Engineer: This site on an Actinomycetes flavoprotein mixes small polar residues, charges and an exposed tryptophan. How does a 67-residue minibinder meet such varied chemistry?

The target sequence: MRDLGLVASSCGGLDTRFTAELAKPAAARGWRLAVTLTPTAHRWLDATGGLGELAATTGLPVRHTGRLPGEPRPHPDPAVFLFAPASANSVAKLALGLADNQALTLLGDVLGAPGVTIVLAYQIQDTRVHHPAWRRHLDTLADAGVRLHRLDPRRPWSEVLDLLPPAG

The starting binder: GIREIAERLRRALEAGDKEKARIAIHRLVKALQRLMAENPGSKGIQAAAQEAIDDLWELAVQLFDED

A model of the two together, with the target as the first chain:
Amino acid sequence: MRDLGLVASSCGGLDTRFTAELAKPAAARGWRLAVTLTPTAHRWLDATGGLGELAATTGLPVRHTGRLPGEPRPHPDPAVFLFAPASANSVAKLALGLADNQALTLLGDVLGAPGVTIVLAYQIQDTRVHHPAWRRHLDTLADAGVRLHRLDPRRPWSEVLDLLPPAG
Amino acid sequence: GIREIAERLRRALEAGDKEKARIAIHRLVKALQRLMAENPGSKGIQAAAQEAIDDLWELAVQLFDED
Repeated sequence: MRDLGLVASSCGGLDTRFTAELAKPAAARGWRLAVTLTPTAHRWLDATGGLGELAATTGLPVRHTGRLPGEPRPHPDPAVFLFAPASANSVAKLALGLADNQALTLLGDVLGAPGVTIVLAYQIQDTRVHHPAWRRHLDTLADAGVRLHRLDPRRPWSEVLDLLPPAG
Repeated sequence: GIREIAERLRRALEAGDKEKARIAIHRLVKALQRLMAENPGSKGIQAAAQEAIDDLWELAVQLFDED
């Protein structure tokens, strides 16, 4: 059984799709899930009553804050990460090296690390996809070895799990 | 039911209330999924509900790409 660092930001569809189409299918494939949420993703899952189901699926604490000194380690150290859904804002911050929340700190610490696989599945509004910095942010992450995928809202999010190495 | 939630979504969109719209989309998708689960043998319900869900997810992408 392998650990998967499963990271989510707030995007349309998160509330209904994250657990059903990513967490549960990943667990069914044999992954042990270490879930880290951005503050906004945590807020929306909490507001829609989804945190309990997610926590029951993972068997590990669902995180959205950093660990304080003296706290036990809540998660293992995965060698495989899936950031899905990744908002355009989170993609930009990661590409620029900003680490203003635990999800970005976690991924920023492993970005470009040897032996770590990162798949990032992003969502972006049509009005923002043509912003001139957008391609540069994607290029930066691709150059660091991140496997990029654009989520199609009309397809199951579980398809991105096929981009991961075998769970075991 | 579904008609009432869809009307709440319509009103939220007309008012520009993205938070209410997001909650309404969540509830509407859940209601449509329940309809599909309750009618597994109806190809018509499955197709119509899935098309509606797909449209709602497309709408959510355009409204709520935030963090």

Analyst: Its second and third helices and its tail lie against the site. Every structure and outcome here is a computed prediction, with no binding measured. Each edit changes the reference, the best binder so far.

Engineer: What about leucine in place of the binder's His26, on helix 2, which rests against target Asp15, Thr16 and Thr48?

Analyst: A large predicted loss. The binder has no reliable placement, so its contacts cannot be read. A hydrocarbon may suit these polar neighbours poorly.

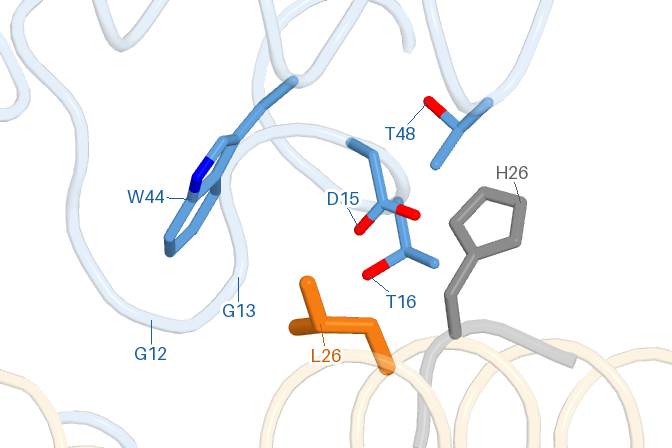
Leucine in place of His26 near target Asp15, Thr16 and Thr48, with the old side chain gray, the new orange and target residues blue. These views use one predicted model apiece and draw its polar contacts as dashes; the text counts only contacts that most of the models share.

Engineer: And serine in place of that same His26?

Analyst: It is predicted to weaken binding. Serine hydrogen-bonds to target Asp15 but loses the ring's packing, and binder Arg22 loses hydrogen bonds. The position probably needs bulk as well as polarity.

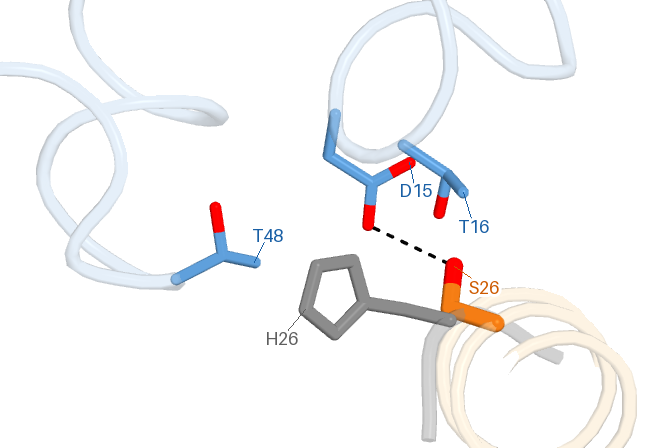
Serine in place of His26, with target Asp15, Thr16 and Thr48.

Engineer: On helix 3, Trp57 lies against target Gly13, Arg17 and Pro153. What does glutamine in its place do?

Analyst: This design is predicted to bind more tightly and becomes the reference. Glutamine hydrogen-bonds to target Thr16 and still touches Arg17, while binder Glu19 gains a salt bridge to target Arg43. A smaller, polar residue may let the binder settle better.

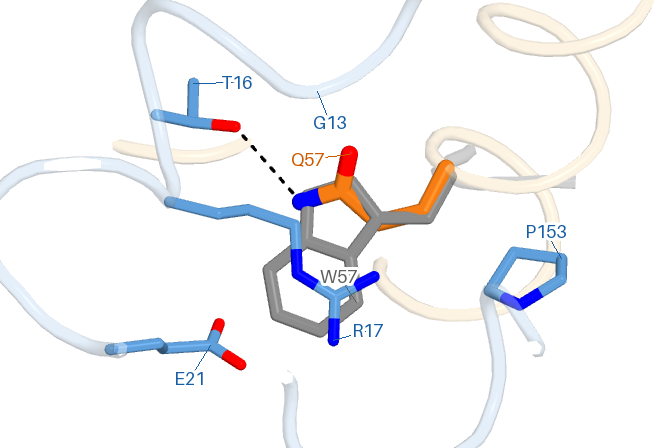
Glutamine in place of Trp57, with target Gly13, Thr16, Arg17 and Pro153.

Engineer: What about serine in place of Gln57, with its contacts to target Thr16 and Arg17?

Analyst: Predicted binding is about the same, so glutamine stays. Serine touches only target Pro153, suggesting that removing tryptophan matters more than the Thr16 hydrogen bond.

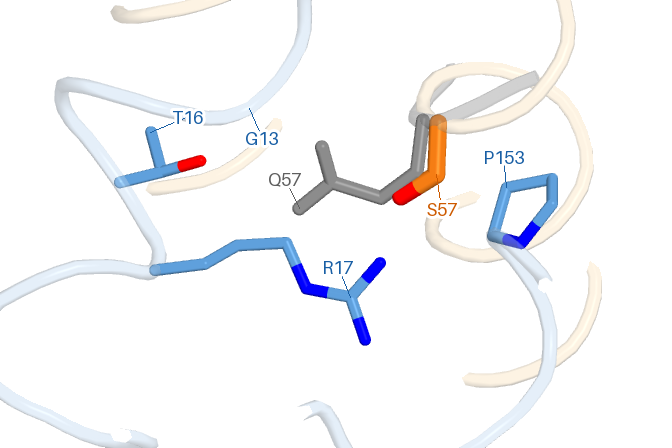
Serine in place of Gln57, with target Thr16, Arg17 and Pro153.

Engineer: In the tail, Phe64 touches target Gly12, and their backbones hydrogen-bond. Tyrosine in its place?

Analyst: No clear change is predicted. Tyrosine hydrogen-bonds to target Ser10 and touches Cys11, but binder Glu19 and Arg22 lose salt bridges, perhaps cancelling any benefit.

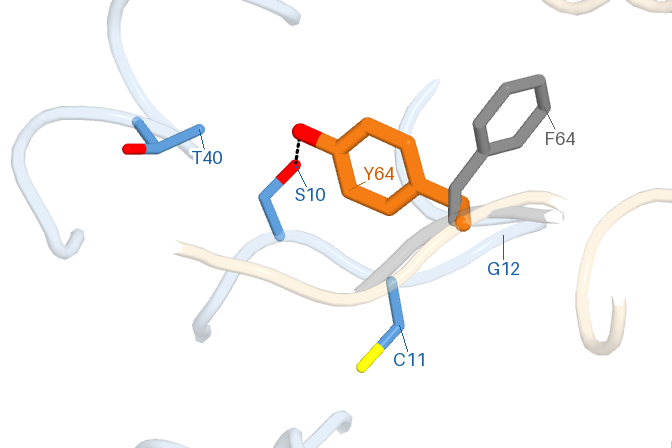
Tyrosine in place of Phe64, with target Ser10, Cys11 and Gly12.

Engineer: How about proline in place of Val61, which meets target Gln123 and Pro153 from helix 3?

Analyst: That is predicted to weaken binding greatly. The binder shifts, proline meets target Gln125 instead, and binder Arg22 loses hydrogen bonds. Lacking a backbone amide hydrogen, proline probably distorts the helix.

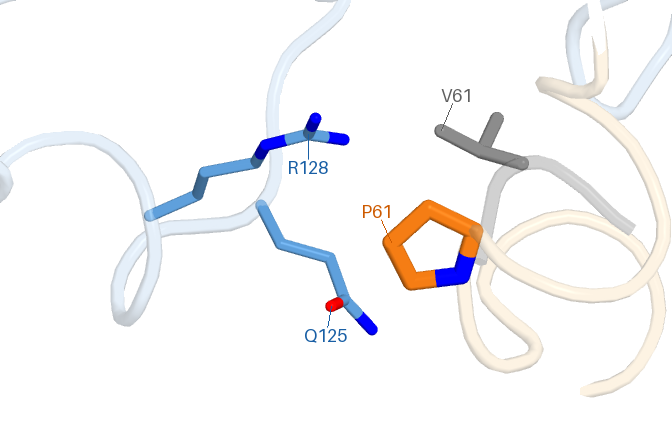
Proline in place of Val61 near target Gln125 and Arg128, with the old binder overlaid on the new pose.

Engineer: The tail's Asp65 bonds to the backbone of target Ala88 and pairs with Arg128. Glutamate in its place?

Analyst: The prediction hardly moves. Glutamate makes no lasting contact, so aspartate's interactions seem dispensable.

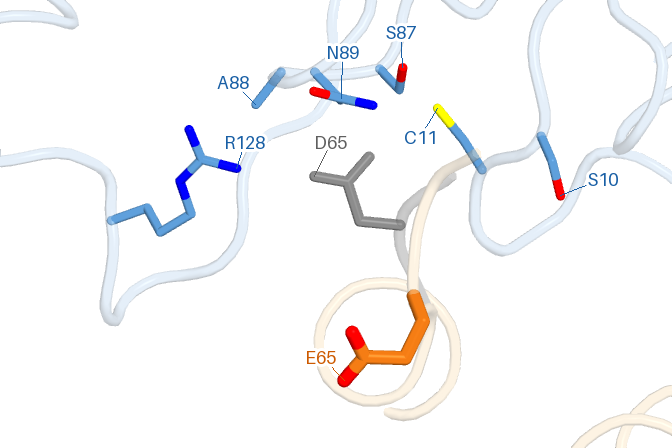
Glutamate in place of Asp65, with target Ala88 and Arg128.

Engineer: And tyrosine in place of Asp54, which forms a salt bridge from helix 3 to target Arg154?

Analyst: A predicted gain, making this the reference, with Gln57 retained. Tyrosine lies against target Arg154, plausibly because aromatic rings pair well with arginine's flat, charged end. The tail also trades contacts, with binder Glu66 gaining hydrogen bonds to target Ser10 and Ser87, which may contribute.

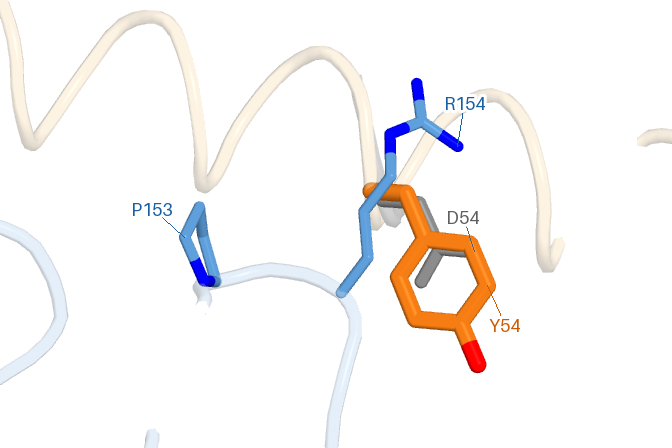
Tyrosine in place of Asp54, with target Pro153 and Arg154.

Engineer: Arg22, on helix 2, hydrogen-bonds to target Ser10 and Cys11, pairs with Asp15 and rests on Trp44. Glycine in its place?

Analyst: The design is predicted to bind more weakly. Glycine only grazes target Trp44. Losing arginine's polar network probably explains this, though glycine may also loosen the helix.

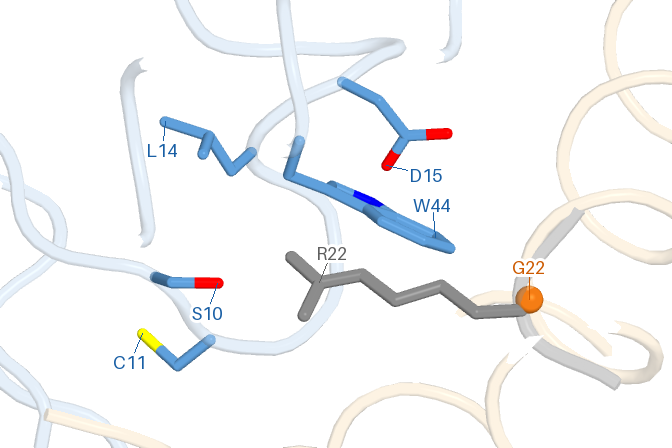
Glycine in place of Arg22, with target Ser10, Cys11, Asp15 and Trp44.

Engineer: What about tyrosine in place of Leu63, which just brushes target Gln125 from helix 3?

Analyst: A predicted loss. Tyrosine makes no more contact, while binder Phe64 loses its backbone bond to target Gly12. The ring may disturb the adjoining tail.

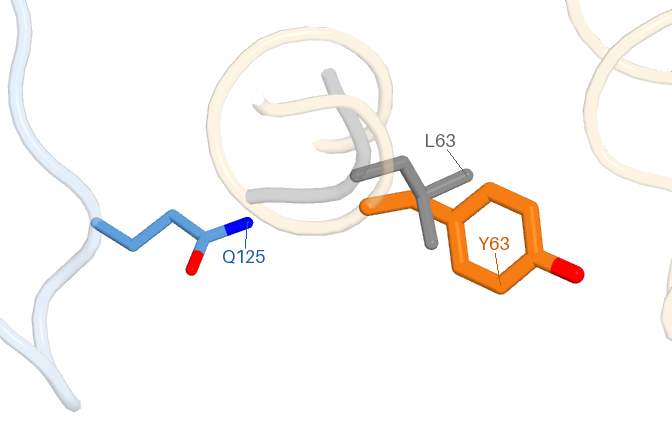
Tyrosine in place of Leu63, with target Gln125.

Engineer: Neighbouring Gln62 hydrogen-bonds to target Gln125 and Asp126. Glutamate in its place?

Analyst: Predicted binding is essentially unchanged. Both bonds persist, each involving a backbone, which may be why the like charge beside target Asp126 is tolerated.

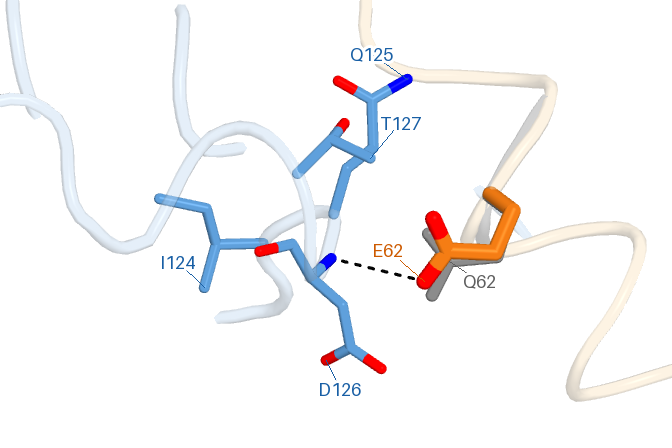
Glutamate in place of Gln62, with target Gln125 and Asp126.

Engineer: Glu58, on helix 3, touches target Pro153 and pairs with Arg154. What of aspartate in its place?

Analyst: Neither gain nor loss is predicted. The shorter acid leaves target Pro153 but keeps the salt bridge, apparently the more useful contact.

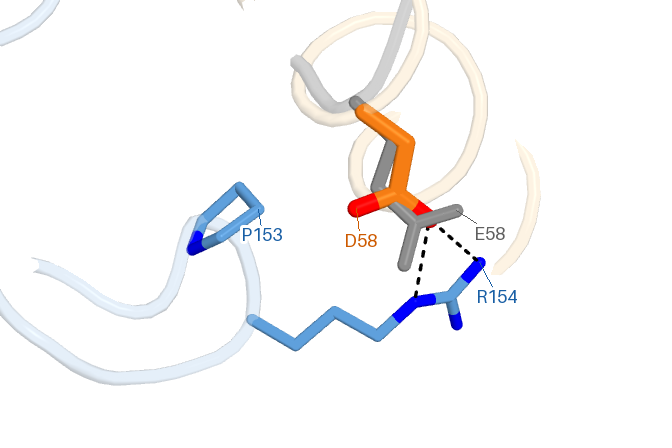
Aspartate in place of Glu58, with target Pro153 and Arg154.

Engineer: And tyrosine in place of that Glu58?

Analyst: This edit is predicted to weaken binding. Tyrosine hydrogen-bonds to target Asp126 and touches Pro153, but abandons Arg154. Alongside the aspartate result, that suggests negative charge matters here.

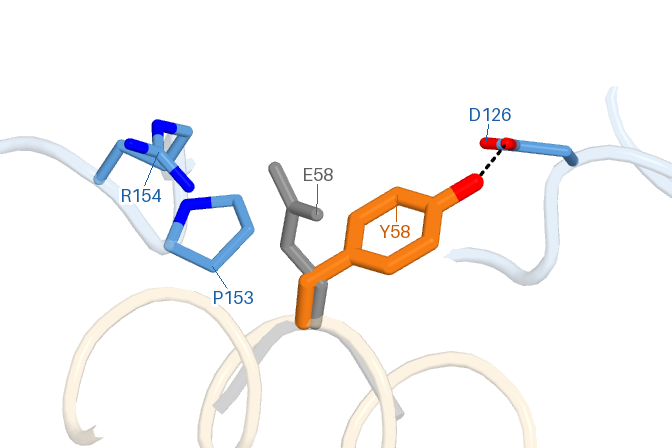
Tyrosine in place of Glu58, with target Asp126, Pro153 and Arg154.

Engineer: On helix 2, Glu19 pairs with target Arg43 and touches Trp44. Valine in its place?

Analyst: The outcome is a predicted loss. Valine still touches target Trp44 but cannot form the salt bridge, and binder Arg22 loses its bond to target Cys11. The acid probably helps position this helix.

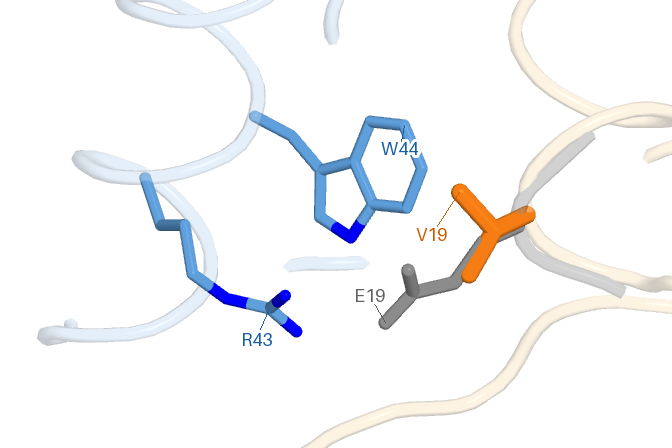
Valine in place of Glu19, with target Arg43 and Trp44.

Engineer: The tail's Phe64 now touches target Cys11 and keeps its backbone bond to Gly12. Histidine in its place?

Analyst: Binding is predicted to weaken. Histidine loses both contacts and merely skims target Gln125, and binder Arg22 loses hydrogen bonds. Since tyrosine is tolerated, a larger, less polar ring may seat the tail better.

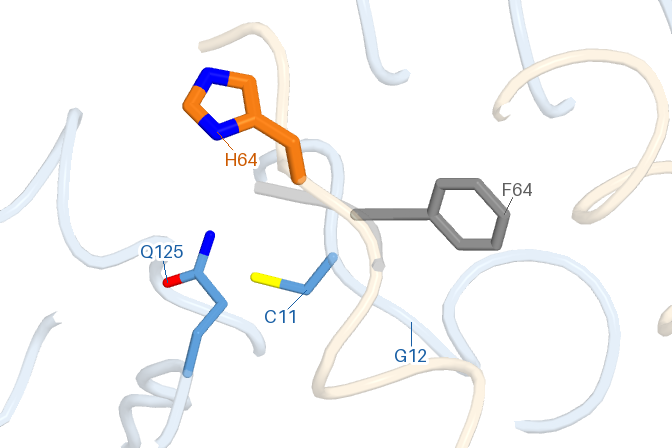
Histidine in place of Phe64, with target Cys11, Gly12 and Gln125.

Engineer: What about alanine in place of Glu51, another helix 3 acid paired with target Arg154?

Analyst: It makes little predicted difference. Alanine has no persistent contact, but binder Asp55 and Glu58 also pair with that arginine, probably making this bridge redundant.

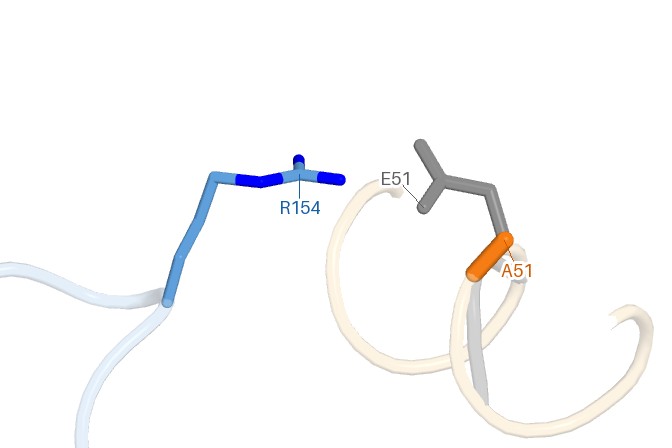
Alanine in place of Glu51, with target Arg154.

Engineer: And arginine in place of Lys30, which scarcely reaches target Thr16 from helix 2?

Analyst: Predicted binding stays level. Arginine hydrogen-bonds to the backbones of target Asp15 and Thr16, and the contacts don't explain why that brings no benefit.

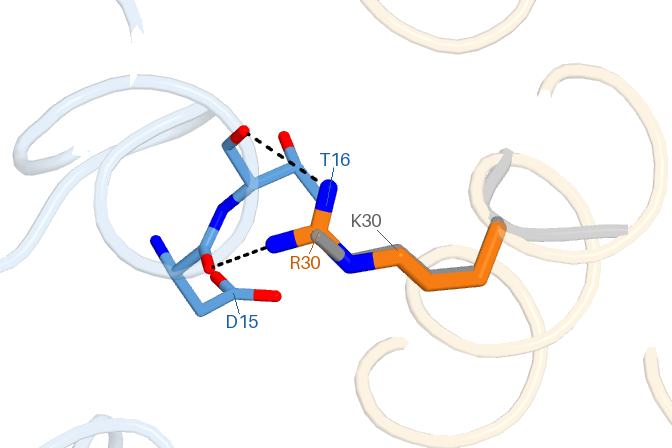
Arginine in place of Lys30, with target Asp15 and Thr16.

Engineer: What about methionine in place of Arg22, the partner of target Ser10, Cys11, Asp15 and Trp44?

Analyst: It is predicted to bind more weakly. Methionine keeps the packing against target Trp44 but none of the polar bonds. As with glycine, the missing charged end seems the likely cause.

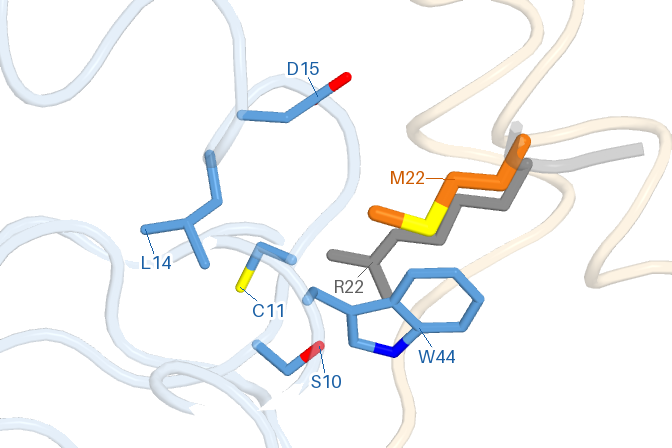
Methionine in place of Arg22, with target Ser10, Cys11, Asp15 and Trp44.

Engineer: Which design comes out best?

Analyst: The one carrying just glutamine in place of Trp57 and tyrosine in place of Asp54. It shows a large predicted gain over the start, with a confidently modelled interface.

Its sequence: GIREIAERLRRALEAGDKEKARIAIHRLVKALQRLMAENPGSKGIQAAAQEAIYDLQELAVQLFDED

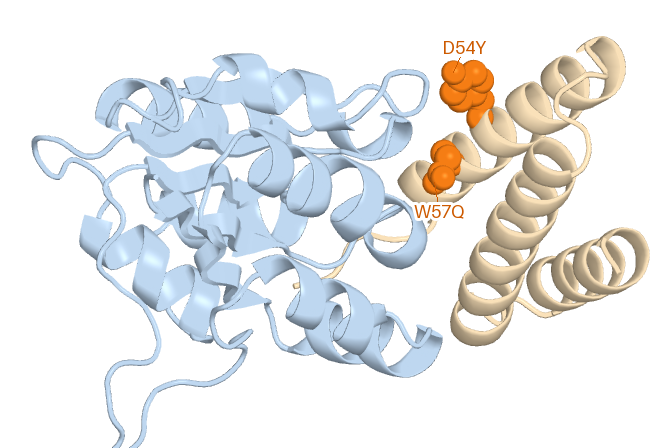
The final complex, with the target pale blue, the binder pale orange and the side chains at edited positions 54 and 57 as orange spheres.

Engineer: What does this target want from a binder?

Analyst: On helix 2, the predictions favor Glu19 facing target Arg43, Arg22 bridging target Ser10, Cys11 and Asp15, and His26 offering both bulk and polarity against target Asp15 and Thr16. On helix 3, they favor tyrosine at 54 and an acid at 58, both beside target Arg154, a polar residue smaller than tryptophan at 57, and Val61 against target Pro153. The tail does best with phenylalanine or tyrosine at 64. Binder positions 30, 51, 62 and 65 tolerate the edits tried.

The predictions argue against removing the charges at 19, 22 and 58, and against leucine or serine at 26, proline at 61, tyrosine at 63 and histidine at 64.